The starting design was a 63-residue minibinder of two helices, set against a bacterial DUF721 domain-containing protein.

Target sequence: MSFDFVPLHSLLPKIIRKKELEPQFTGALMCHHFRKIVLDLWGEEALSFVCPISFKKGVLHVEVSTSAWAQQLEFKKRFLEEQLSVLCPSHAIQKWFIRINSTLSRPQNPFST

Starting binder sequence: SISEDLKILREARKALKKFKKEFKKFAKKNGLENDKEAKEIMEDADFLEVQIEILIEFLKKMQ

Predicted structure:
Amino acid sequence: MSFDFVPLHSLLPKIIRKKELEPQFTGALMCHHFRKIVLDLWGEEALSFVCPISFKKGVLHVEVSTSAWAQQLEFKKRFLEEQLSVLCPSHAIQKWFIRINSTLSRPQNPFST
Amino acid sequence: SISEDLKILREARKALKKFKKEFKKFAKKNGLENDKEAKEIMEDADFLEVQIEILIEFLKKMQ
Repeated sequence: MSFDFVPLHSLLPKIIRKKELEPQFTGALMCHHFRKIVLDLWGEEALSFVCPISFKKGVLHVEVSTSAWAQQLEFKKRFLEEQLSVLCPSHAIQKWFIRINSTLSRPQNPFST
Repeated sequence: SISEDLKILREARKALKKFKKEFKKFAKKNGLENDKEAKEIMEDADFLEVQIEILIEFLKKMQ
């Protein structure tokens, strides 16, 4: 029973470089990992209240629904940085930009489809 | 071309999803669900799948 990941590990970086997508790809991947850690820490409901917006040039932009959530992030900053450094070792967070957006927790209009 | 890259990535995604499904069955059947090496294989497969999905979405927008 063997599946060889080596061709995929070499192929993906080649496509990313050829299409000049490295910054966008890095940002998307960082946000993906951030969402996974939030899910692990606080459960799926937390994803409605803590939203990674972008990661660019070492700055992680995050929107939170309340000041209480901003405080929760501040308490977990070191843990989040440590976990993300393992998952994305070449892309350290140099600065956080956390913005409160009270509309994040509002339900979407179910009738606007 | 973007179209060729998308075809390759979609085929890789399909093969990886099939591998994950079969490997989960193999691990469950053989009592390896908590085995360190088996977990590492699934983690590597999951990580590759995420990267493929991200790249497919970017390339679709570039068409």

The binder's second helix made most of the contact, lying along a largely hydrophobic surface that included target F5, L8, L12, F25 and L29. Its first helix touched the target's N-terminal loop and formed a salt bridge from binder D5 to target K19. All structures and binding outcomes here were computed, not measured. Each candidate carried swaps in the binder and was compared with the working design, the best up to that point.

The first candidate, S1G+L55I, changed a serine that grazed target K19 and a leucine resting on target I15 and I16. It was predicted to match the working design and was not kept. Binder I55 met target L12, I16 and F25, suggesting that this greasy patch accepted either isomer.

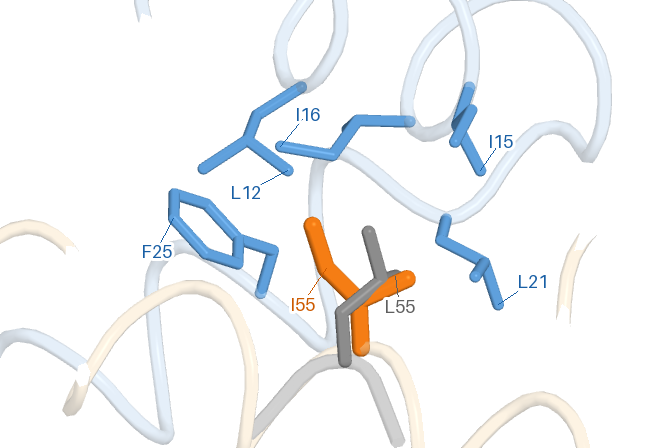
L55I beside target L12, I15, I16 and F25, with the old side chain gray, the new one orange and target residues blue. Here and below, any dashes link polar atoms that lie close in one sampled model; the text counts only contacts that most of the models share.

L48K+I54M altered a leucine seated on target F5, L8 and H9 and an isoleucine on target F25, A28 and L29. The pair left the binder weaker in prediction, with no reliable placement. Burying lysine's charge among hydrophobic groups was a likely cost, though methionine may have contributed.

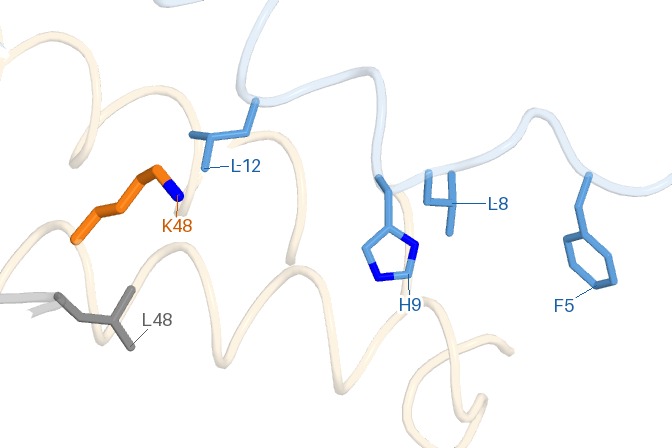
L48K with target F5, L8, H9 and L12.

L9I replaced a leucine lying against target I15. The modelled binder stuck just as before, and the swap was dropped. The isoleucine reached target L12 instead, while binder I8 gained target L11 and binder L16 lost target F3, changes that apparently balanced.

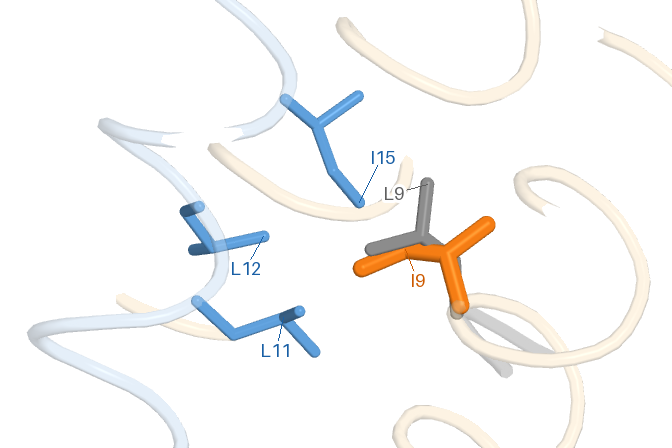
L9I with target L11, L12 and I15.

I52A+F58W shrank a side chain touching target L8 and L12 and enlarged one touching target Q24 and A28. This binder was predicted to underperform the working design, and its position was uncertain. Alanine may have left a cavity, or tryptophan may have crowded its neighbours.

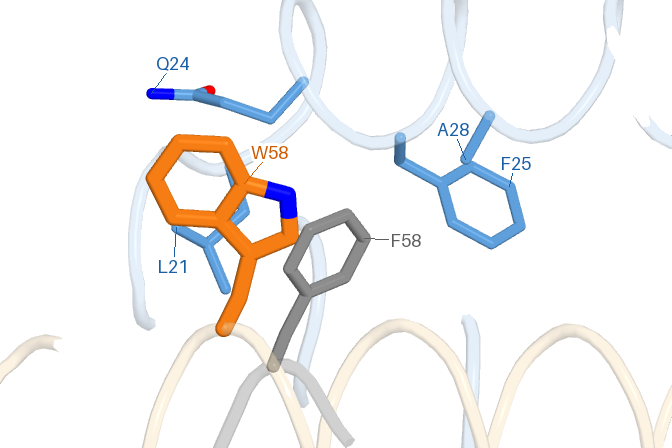
F58W with target L21, Q24, F25 and A28.

In D44E+F47N, the original aspartate touched target F5 and hydrogen-bonded to target H9, while the phenylalanine lay on target L29 and H33. The swaps left a stronger binder by computation, which became the working design. Binder E44 kept both interactions and also packed against H9, whereas N47 only brushed H33. Glutamate's extra reach may have helped, but neither swap was tested alone.

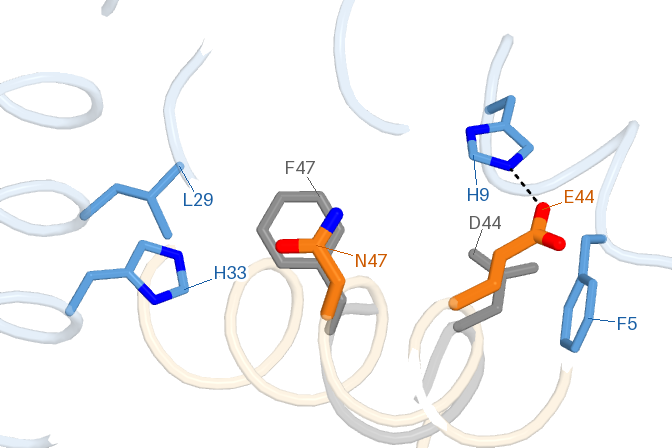
D44E+F47N with target F5, H9, L29 and H33.

I2E+A45W changed an isoleucine at the fringe of target K19 and an alanine against target F5. The binder was expected to stick less tightly, and no dependable complex emerged. Tryptophan plausibly overfilled a space that suited a methyl group.

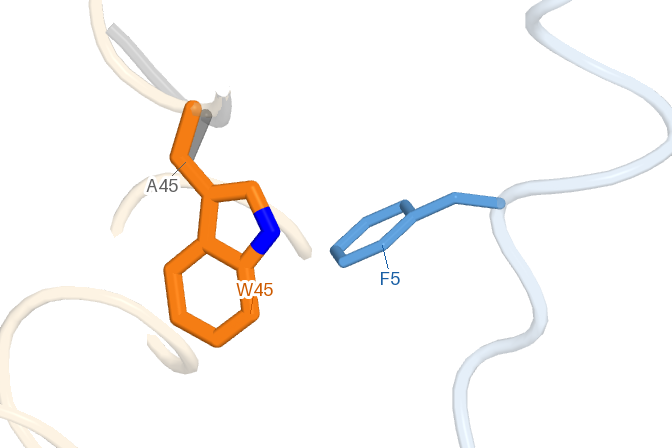
A45W with target F5.

E44Y+M62D removed the glutamate on target F5 and H9 and the methionine on target L21. This candidate fell far below the working design in prediction and could not be placed with confidence. Losing the carboxylate beside histidine and putting a charge beside leucine could each have hurt.

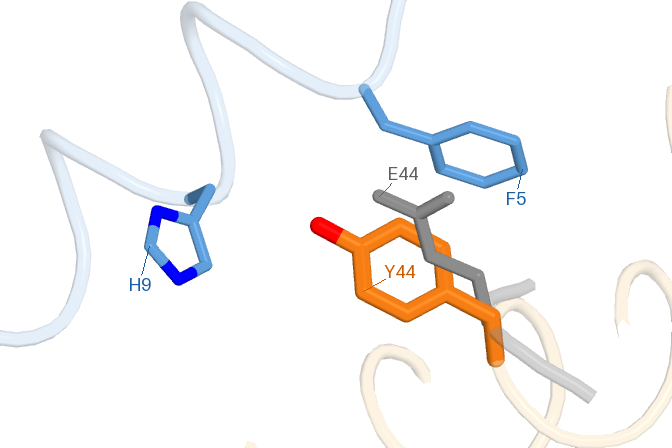
E44Y with target F5 and H9.

A15Q+L59E replaced an alanine just within reach of target F3 and a leucine lying along target K19. The pair left the binder computationally weaker, without a settled binding mode. Either new polar group might have been poorly accommodated.

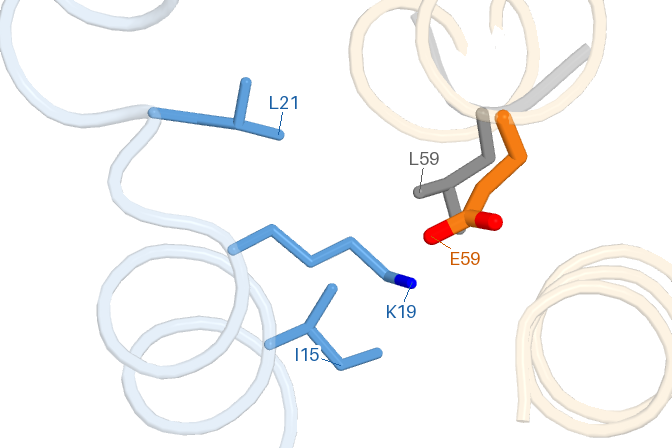
L59E with target I15, K19 and L21.

L59E was then tried alone, again removing the leucine from target K19. The modelled binder stuck far less tightly and had no trustworthy placement, so this swap sufficed to do harm. Although glutamate can pair with lysine, the site probably needed hydrophobic contact with lysine's hydrocarbon stem.

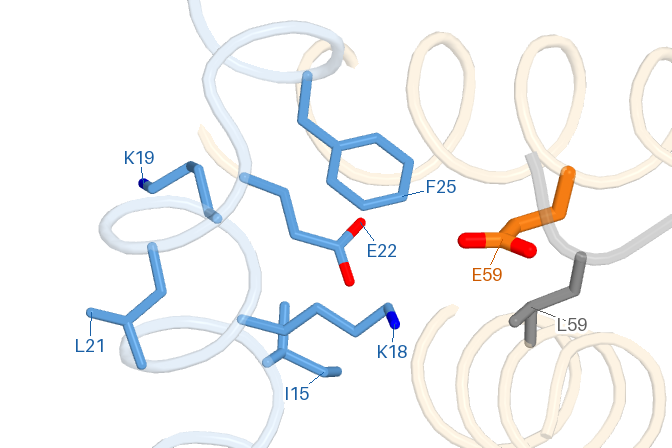
L59E with target I15, K18, K19 and L21.

A15K+I54R put positive charges in place of the alanine near target F3 and the isoleucine on target F25, A28 and L29. The binder was predicted to underperform the working design by a wide margin, its docking unresolved. Arginine seemed ill suited to that nonpolar patch, although the lysine's share was unknown.

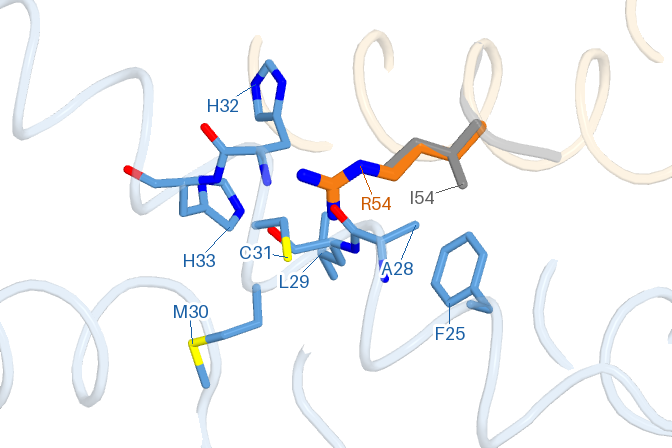
I54R laid onto the earlier design's pose, with target F25, A28, L29 and H32.

F23H exchanged a first-helix phenylalanine that rested on target M1. It left a stronger predicted binder and was carried forward. The histidine made no lasting contact with the target, so the contacts did not explain the gain.

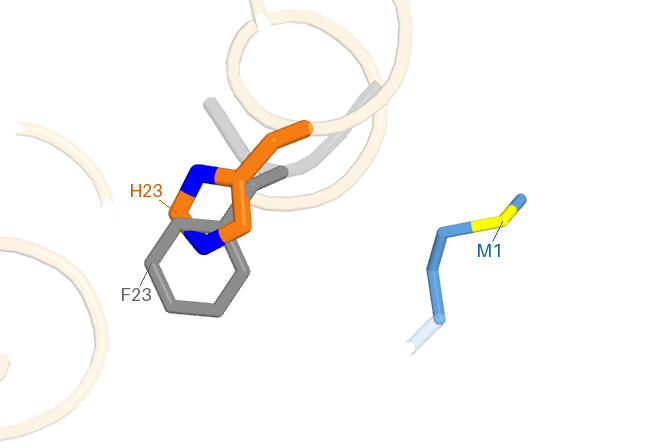
F23H with target M1.

A45L+F58H changed the alanine on target F5 and the phenylalanine on target Q24, F25 and A28. In the model, the binder stuck much less tightly and lacked a clear position. As with the earlier tryptophans, extra bulk at 45 or a poorer-fitting ring at 58 could have been responsible.

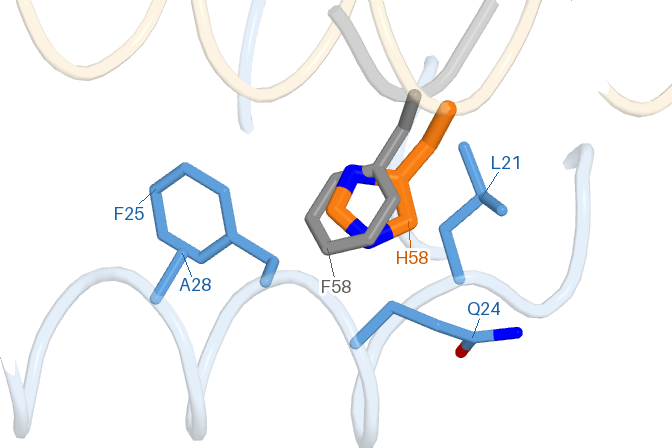
F58H with target L21, Q24, F25 and A28.

F19I+I54V trimmed a phenylalanine covering target M1, F3 and F5 and the isoleucine on target F25, A28 and L29. Predicted binding fell far short of the working design, with no credible arrangement. Both swaps stayed hydrophobic, which suggested that size and shape also mattered at one or both sites.

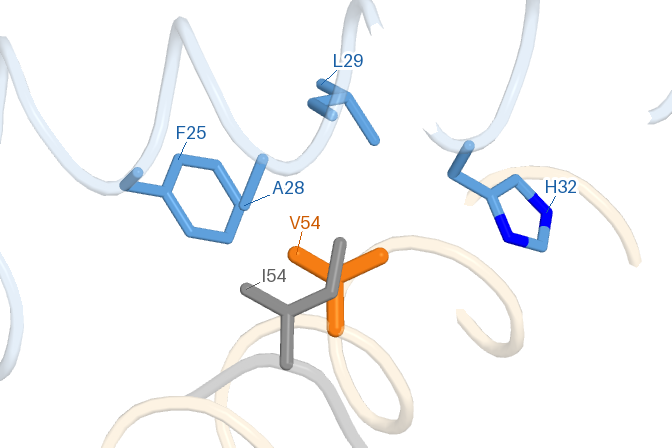
I54V with target F25, A28, L29 and H32.

V50A+E57F changed a valine on target H32 and a glutamate with no persistent target contact. The pair left the binder stronger in prediction and entered the working design. Binder A50 still touched H32, while F57 lay against N109, F111 and S112 in the target's C-terminal loop. Binder E53 and I54 also gained F111. The added aromatic packing was a likely explanation, though the alanine's effect was not separated.

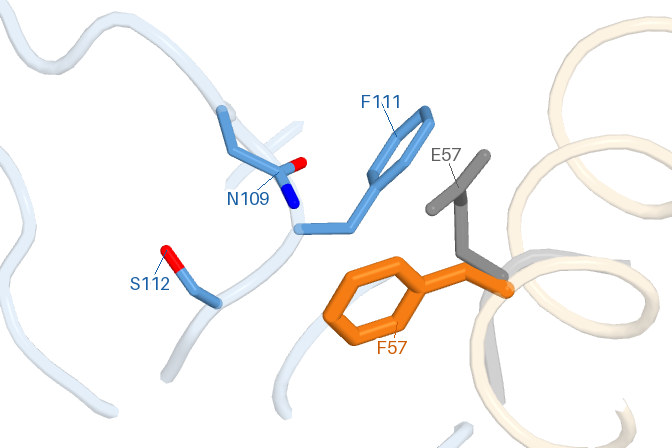
E57F with target N109, F111 and S112.

I2T+I41T replaced isoleucines that skimmed target K19 and packed against target F5, respectively. The binder was computed to stick more tightly, and both swaps were retained. Binder T2 hydrogen-bonded to K19, and T41 kept the F5 contact. Threonine's hydroxyl and methyl groups may have suited these edge positions.

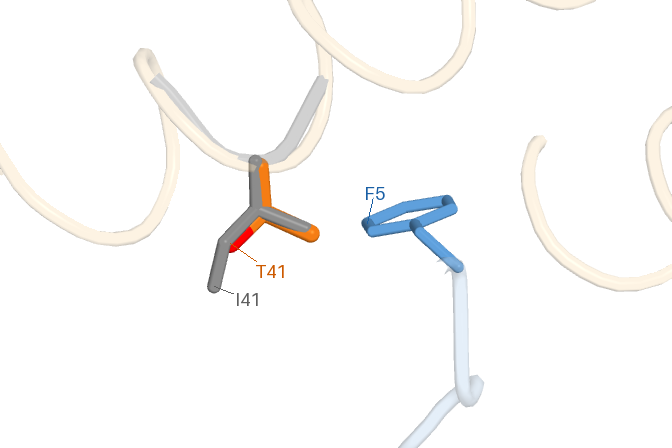
I41T with target F5.

F26D+K39I altered two residues that, by this stage, had no regular contact with the target. The candidate was predicted to match the working design and was set aside. Binder D26 only grazed target M1 and I39 stayed clear, consistent with peripheral roles.

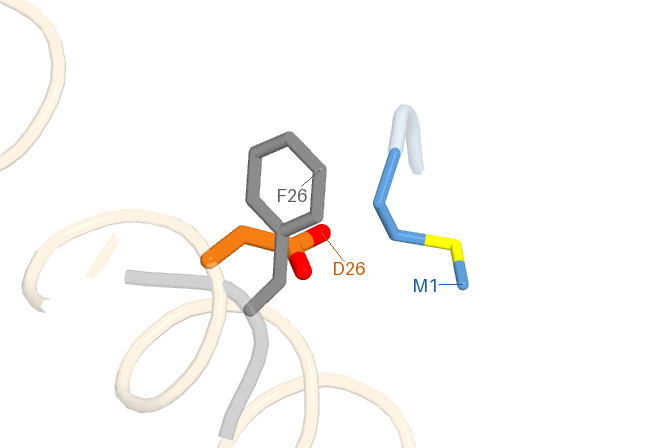
F26D with target M1.

L16Q+L55H replaced one leucine on target F3 and another amid target L12, I15, I16 and F25. The swaps left a far weaker modelled binder, with no convincing fit. Unlike the earlier isoleucine at 55, both replacements were polar and probably costly to bury.

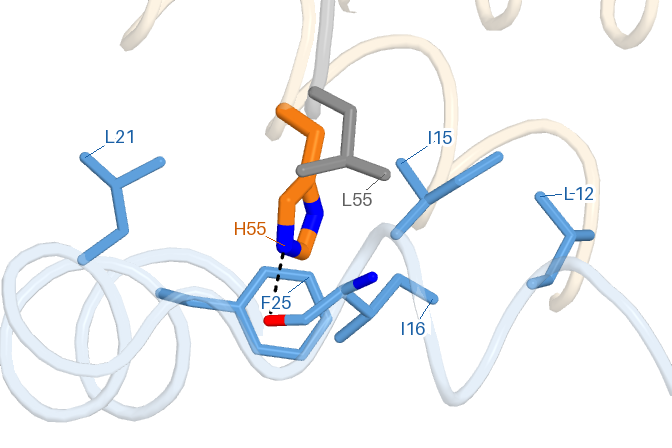
L55H with target L12, I15, I16 and F25.

A15G+I52L changed the alanine bordering target F3 and the isoleucine on target L8 and L12. The binder was expected to stick about as before, and the pair was not adopted. Binder G15 and L52 preserved those contacts, although L55 lost target L12 and F25. A hydrophobic residue of equal size apparently served at 52.

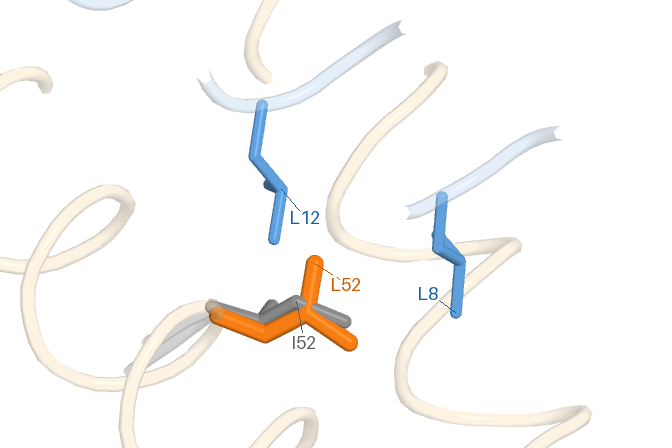
I52L with target L8 and L12.

The best design overall therefore carried I2T+F23H+I41T+D44E+F47N+V50A+E57F. It was predicted to bind far better than the starting design, with a confidently modelled interface.

Final binder sequence: STSEDLKILREARKALKKFKKEHKKFAKKNGLENDKEAKETMEEADNLEAQIEILIFFLKKMQ

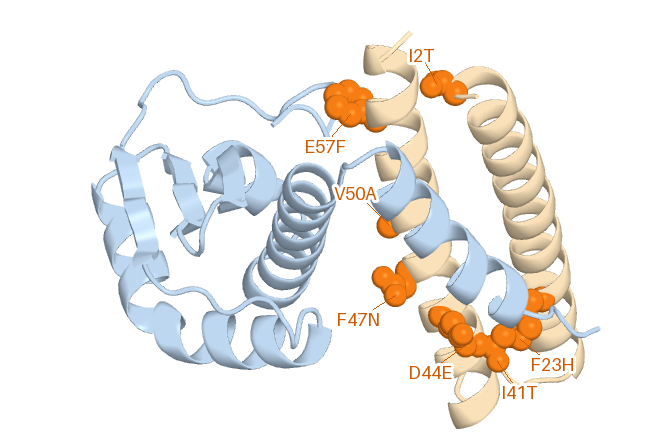
The whole final complex, with the target pale blue, the binder pale orange and side chains that differ from the start as orange spheres.

For this target, the predictions favored a closely fitted hydrophobic face on the binder's second helix. Binder L48, isoleucine or leucine at 52 and 55, I54 and F58 covered the surface running from target F5 to L29. Binder L59 and M62 lay along target K19 and L21, while L16 and F19 on the first helix met target F3. Around this core, the favored designs had a small residue at binder 45, glutamate at 44 for target H9, an aromatic ring at 57 for target F111, and polar partners at 2 and 5 for target K19.

The predictions disfavored charged or polar residues on the hydrophobic face, extra bulk at 45, and departures from isoleucine at 54 or phenylalanine at 58. Most of these lessons rested on paired swaps. The clearest single warning was L59E, where a nearby target lysine did not make glutamate a substitute for hydrophobic packing.